A surface that mixes carboxylates with exposed hydrophobic side chains poses a double problem for a binder. Acidic groups give up their water reluctantly and need polar partners in exchange, while the nonpolar patches beside them need a close-fitting cover. The site on this DUF2442 domain-containing protein from Dyadobacter was such a surface, spread over helices, strands and loops.

Target sequence: MIDIADDLDRMILDSGLQIRHFGFARDLDLALFILTNKRVITRSLSSFPDLKKAEDYDLDQYRISEMGIHWPELDVDISLRGLLQEEKVLTK

Starting antibody Fv: VH: QVQLKQSGAELVRPGASVKLSCKASGYYFAFVLFNWLKKRPGQGLEWIARINPYDGYIYYNENFKDKATLTAEKSSSNVYMQLSSLTSEDSAVYFCARQYWPYAYRGSGPLDVWGTGTTVTVSS VL: DIVMTQSQKFMSTSGGDRVSITCKTSQNVGDSVAWFQQKPGQSPKLLIYSASKRVTGVSDRFTGSGSGTEFIFTISYAQSEDLADYFCHQYYRNRQTFGAGTKLELK

All complexes described here were modeled, and the binding outcomes were predicted from them rather than measured. Binder residues are labeled heavy or light and numbered sequentially along each chain. Each mutant was built on, and compared with, the current lead.

## Mutant 1: heavy 59

Heavy Tyr59Phe, in CDR-H2, improved predicted binding. The tyrosine had made no steady contact, whereas the phenylalanine packed against target Pro72 and Asp75. Removing the hydroxyl may have let the ring settle against the nonpolar proline. The backbone of light Arg95 also gained a hydrogen bond to target Asp75, although heavy Tyr100 and Pro110 lost contact with the target's N-terminus. The edit was carried forward.

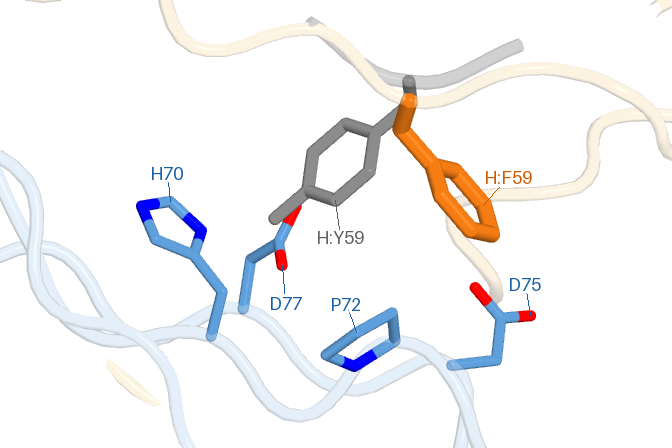
Heavy Tyr59Phe near target His70, Pro72, Asp75 and Asp77, with the old side chain gray, the new one orange and target residues blue. These views use one predicted model apiece and draw its polar contacts as dashes; a bond that most other predictions lack is treated as absent in the text.

## Mutant 2: heavy 106

Heavy Arg106Gly, in CDR-H3, was predicted to impair binding severely. The arginine had formed a salt bridge with target Asp50 and a hydrogen bond to the backbone of Asp75. Glycine replaced neither, and light Arg93 and Asn94 also lost some of their contact with target Asp75. A long cationic side chain appeared well suited to this acidic patch, and the arginine stayed.

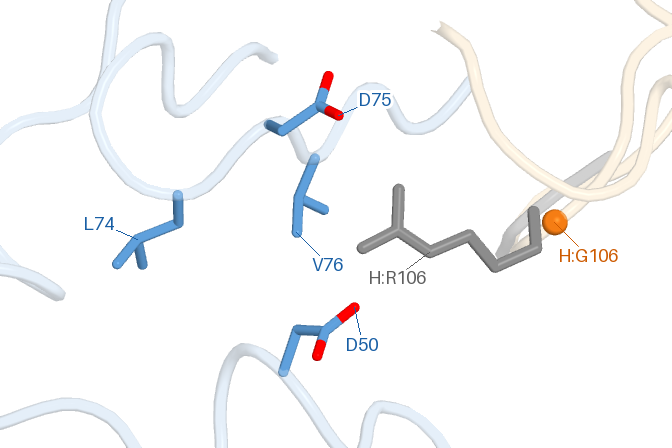
Heavy Arg106Gly beside target Asp50, Leu74, Asp75 and Val76.

## Mutant 3: heavy 33

With heavy Leu33Phe, in CDR-H1, predicted binding improved. Leucine had no steady target contact, and phenylalanine only grazed target Asp77. Elsewhere, the backbone of heavy Pro102 gained a hydrogen bond to target Arg81, while heavy Tyr105 lost its hydrogen bonds to target Asp50. The ring may therefore have acted indirectly, by supporting CDR-H3. This mutant became the current lead.

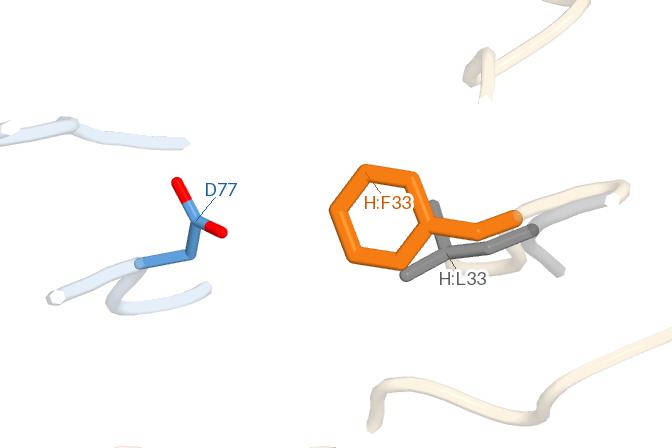
Heavy Leu33Phe next to target Asp77.

## Mutant 4: heavy 106

Heavy Arg106Gly, now in the Phe33 background, reduced predicted binding. The salt bridge to target Asp50 and the hydrogen bond to the Asp75 backbone disappeared again, as did the link from heavy Pro102 to target Arg81. New packing of heavy Asn52 on target Met67 apparently did not compensate, and the arginine was retained.

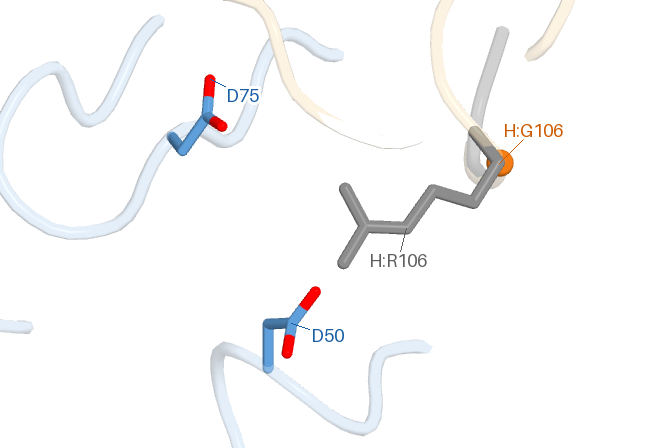
Heavy Arg106Gly near target Asp50 and Asp75.

## Mutant 5: heavy 105

Heavy Tyr105Arg, in CDR-H3, scored below the current lead in predicted binding. Tyrosine had packed against target Phe48 and Pro49. Arginine instead hydrogen-bonded to Ser47 and formed a salt bridge with Glu86, but it lay close to the like charge of Arg43. Heavy Arg106 also lost its salt bridge to target Asp50. The new ion pair probably could not repay these costs, so tyrosine remained.

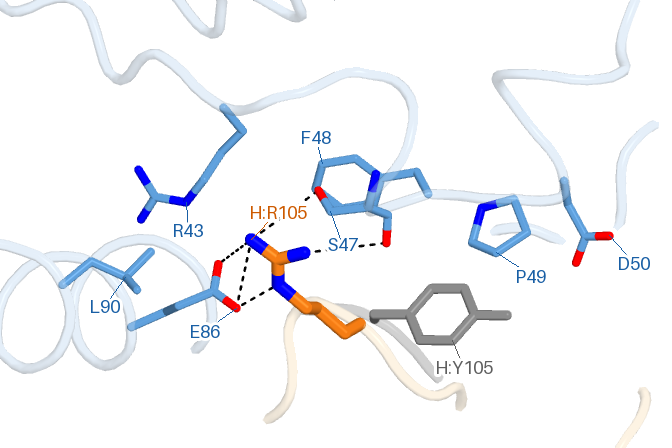
Heavy Tyr105Arg among target Arg43, Ser47, Phe48, Pro49, Asp50 and Glu86.

## Mutant 6: heavy 29 and 104, light 93

Heavy Phe29Tyr/heavy Ala104Met/light Arg93Lys was predicted to impair binding. In CDR-H1, the ring at heavy 29 shifted from target Ala5 and Asp9 to Asp3, Ile4 and Ala5. In CDR-H3, methionine kept alanine's contacts with target Gly82 and Leu83 and added Phe48, Ile78 and Glu86. In CDR-L3, arginine had paired with target Asp50 and Asp75, whereas lysine reached only Asp50. Losing the broad guanidinium group may have outweighed the extra packing, but the edits were not tested separately. None was kept.

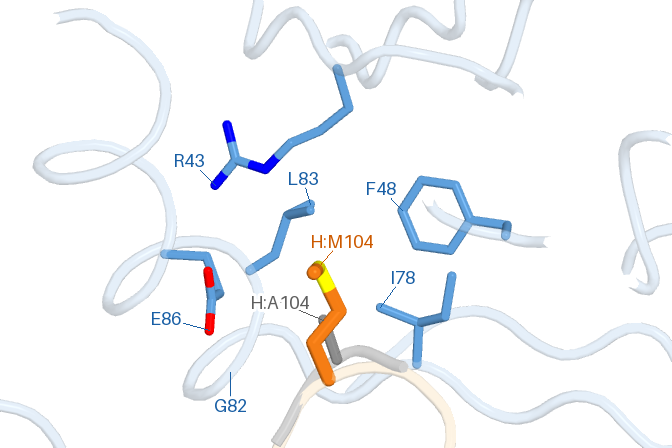
Heavy Ala104Met among target Phe48, Ile78, Gly82, Leu83 and Glu86.

## Mutant 7: heavy 28

Heavy Tyr28Thr, in CDR-H1, left predicted binding essentially unchanged. Neither residue touched the target steadily. Heavy Tyr54 lost its packing on target Leu13 and Met67, and heavy Pro102 its hydrogen bond to target Arg81, without evident cost. The current lead stood.

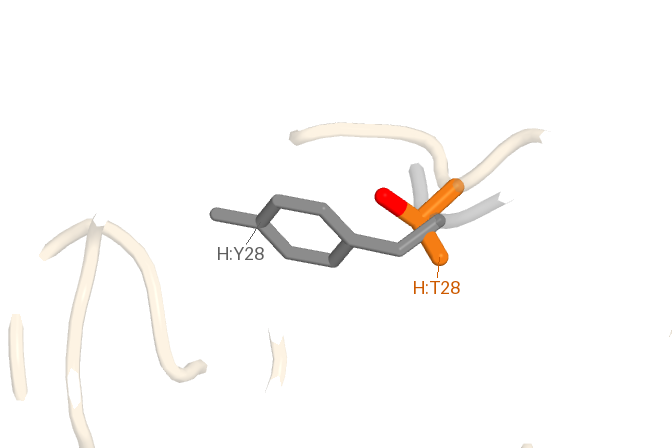
Heavy Tyr28Thr, with no target residue close enough to be drawn.

## Mutant 8: heavy 30

Heavy Ala30Pro, also in CDR-H1, scored about level with the current lead. Both residues packed against target Leu13, suggesting that either compact nonpolar side chain could serve and that the loop tolerated proline's constraint. Alanine was retained.

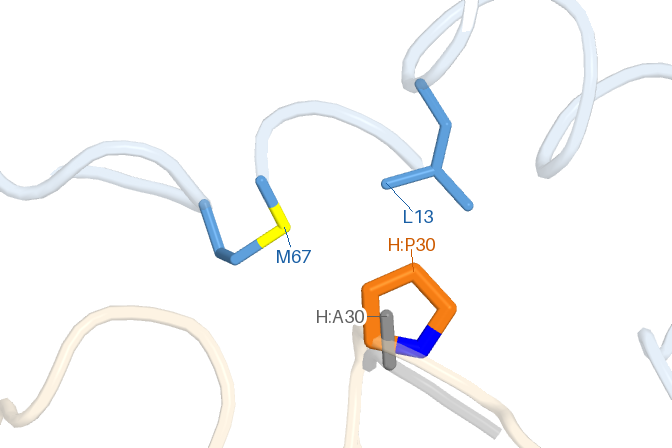
Heavy Ala30Pro beside target Leu13 and Met67.

## Mutant 9: heavy 33

Heavy Phe33Ile sharply reduced predicted binding. The faint contact with target Asp77 vanished, a loss too small to explain the result alone. Heavy Pro102 also lost its backbone hydrogen bond with target Gly82, and light Arg93 its salt bridge to target Asp75, although heavy Tyr105 regained its bonds to target Asp50. Phenylalanine, which was kept, had now outperformed both leucine and isoleucine, consistent with an aromatic ring holding the neighboring loops in place.

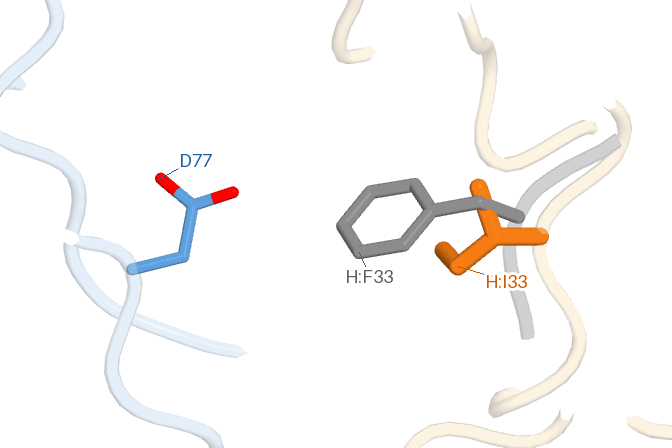
Heavy Phe33Ile next to target Asp77.

## Mutant 10: heavy 29, 55 and 57

Heavy Phe29Leu/Asp55Phe/Tyr57Trp scored far below the current lead. Leucine touched target Asp6 in place of Ala5 and Asp9. In CDR-H2, the aspartate had hydrogen-bonded to target Ser65 and to the backbone of Glu66 and Met67; phenylalanine offered only packing, on Leu13, Glu66 and Met67. Tryptophan contacted target Ser65, whereas tyrosine had rested on His70. Heavy Arg50 also lost its salt bridge to target Asp77. Stripping polar groups of their partners was a plausible cause, though no single edit could be blamed, and all were discarded.

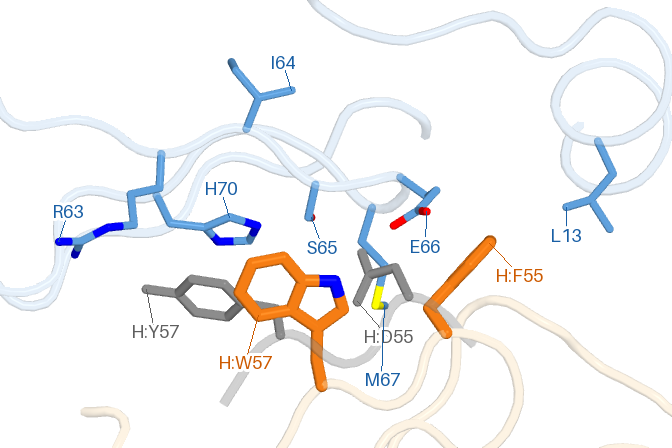
Heavy Asp55Phe/Tyr57Trp near target Leu13, Ser65, Glu66, Met67 and His70.

## Mutant 11: heavy 28, 29 and 100

Heavy Tyr28Thr/Phe29Ser/Tyr100Leu was predicted to improve binding. Position 28, previously out of contact, formed a backbone-to-backbone hydrogen bond with target Asp3. Serine hydrogen-bonded to target Asp9, replacing the phenyl ring's packing on Ala5 and Asp9. In CDR-H3, leucine gave up tyrosine's marginal contact with target Ile2. Smaller residues may have let CDR-H1 fit this acidic stretch better, although the credit could not be divided. All three edits entered the current lead.

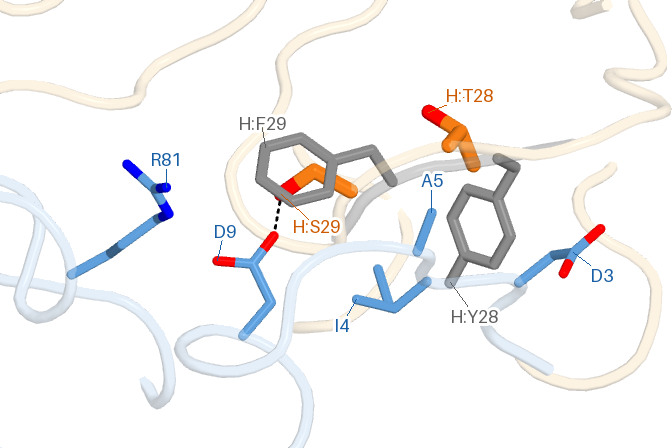
Heavy Tyr28Thr/Phe29Ser near target Asp3, Ile4, Ala5 and Asp9.

## Mutant 12: heavy 52, 54 and 105

Predicted binding fell steeply with heavy Asn52Asp/Tyr54Asp/Tyr105Arg. In CDR-H2, position 52 traded a slight contact with target Met67 for equally slight ones with Arg63, Ser65 and His70. Position 54 lost its packing on target Ile2 and placed a carboxylate near Glu66. Arginine at 105 again left target Phe48 and Pro49 for Ser47 and Glu86, close to Arg43. Heavy Asp55 also lost its hydrogen bond to target Ser65. Charge repulsion probably contributed, but only Tyr105Arg had been shown to be unfavorable alone. The set was dropped.

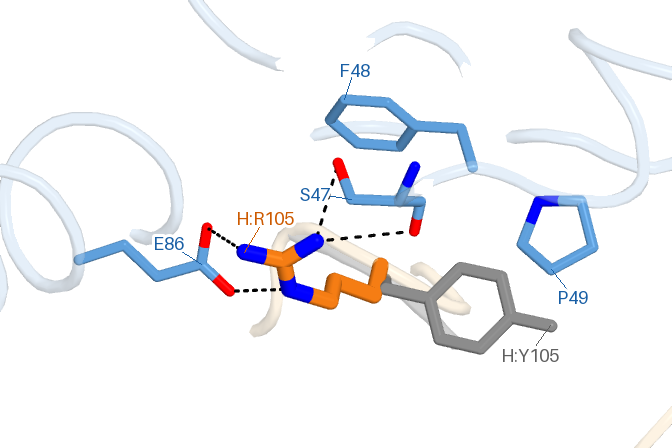
Heavy Tyr105Arg near target Ser47, Phe48, Pro49 and Glu86.

## Mutant 13: heavy 28

The reversion heavy Thr28Tyr made no appreciable difference to predicted binding. The backbone hydrogen bond with target Asp3 disappeared, and tyrosine made no steady contact, so that bond seemed dispensable. Threonine stayed in the current lead.

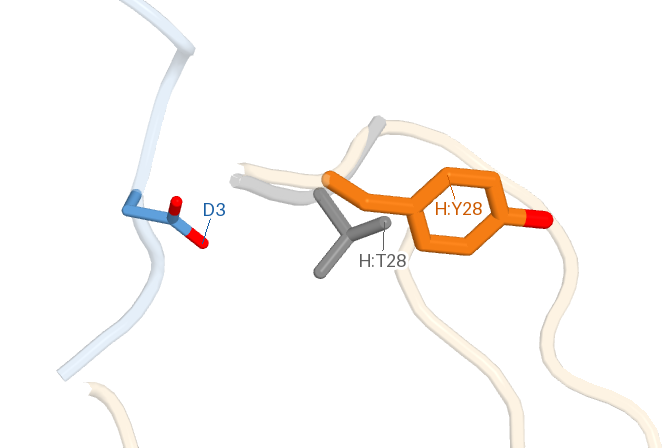
Heavy Thr28Tyr near target Asp3.

## Mutant 14: heavy 50 and 102, light 94

Heavy Arg50Asn/heavy Pro102Tyr/light Asn94His reduced predicted binding. In CDR-H2, asparagine forfeited the salt bridge to target Asp77. In CDR-H3, tyrosine packed on target Arg81 but lost the bonds that proline's backbone had made to Arg81 and Gly82. In CDR-L3, histidine preserved the hydrogen bonds to target Asp75 and Asp77. The heavy-chain edits were thus the likelier causes, though neither was isolated. None was carried forward.

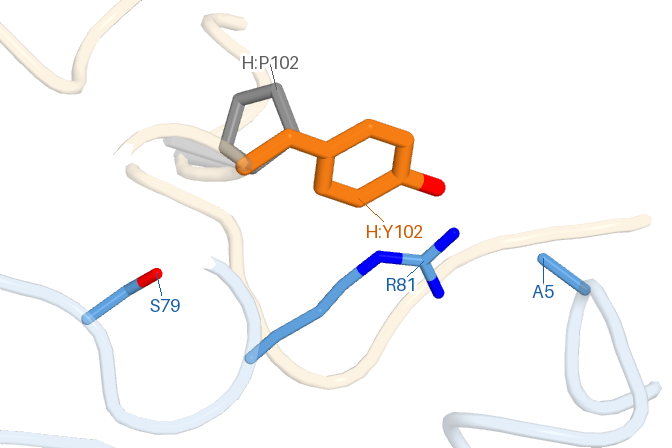
Heavy Pro102Tyr near target Ala5, Ser79 and Arg81.

## Mutant 15: heavy 29

With heavy Ser29Ala, predicted binding was effectively unchanged. Alanine lost the hydrogen bond to target Asp9 and only brushed Ala5. The hydroxyl therefore seemed unimportant, and the gain in mutant 11 more likely came from removing the phenyl ring, from Tyr100Leu, or from the combination. Serine was retained.

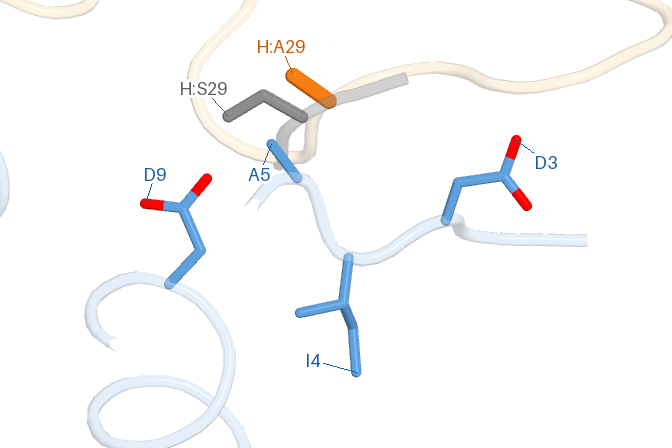
Heavy Ser29Ala near target Asp3, Ile4, Ala5 and Asp9.

## What the site favored

The best design was mutant 11, carrying heavy Tyr28Thr/Phe29Ser/Leu33Phe/Tyr59Phe/Tyr100Leu. Its predicted binding was greatly improved over the start, and its interface was modeled with confidence.

Final design: VH: QVQLKQSGAELVRPGASVKLSCKASGYTSAFVFFNWLKKRPGQGLEWIARINPYDGYIFYNENFKDKATLTAEKSSSNVYMQLSSLTSEDSAVYFCARQLWPYAYRGSGPLDVWGTGTTVTVSS VL: DIVMTQSQKFMSTSGGDRVSITCKTSQNVGDSVAWFQQKPGQSPKLLIYSASKRVTGVSDRFTGSGSGTEFIFTISYAQSEDLADYFCHQYYRNRQTFGAGTKLELK

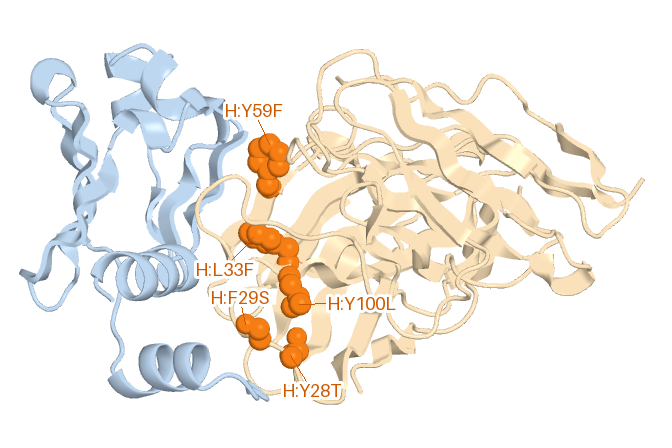
The final complex, with the target pale blue, the binder pale orange and side chains that differ from the start as orange spheres.

The predictions favored arginines facing the target's acidic cluster: heavy 106 at Asp50 and, on evidence from combined edits, light 93 at Asp50 and Asp75 and heavy 50 at Asp77. Hydrogen bonds from light Asn94, heavy Asp55 and the heavy Pro102 backbone completed the polar network.

Aromatic rings were favored at heavy 59 against target Pro72, at heavy 105 against target Phe48 and Pro49, and at heavy 33, probably as loop support. Heavy Phe31 and Trp101, never edited, packed extensively around target Met67. Heavy 28 accepted tyrosine or threonine, heavy 29 serine or alanine, and heavy 30 alanine or proline.

The predictions argued against removing those arginines, replacing the ring at heavy 33 with a branched aliphatic side chain, or placing a positive charge near target Arg43. More tentatively, they disfavored a new carboxylate near target Glu66 and the exchange of hydrogen bonds for bulk.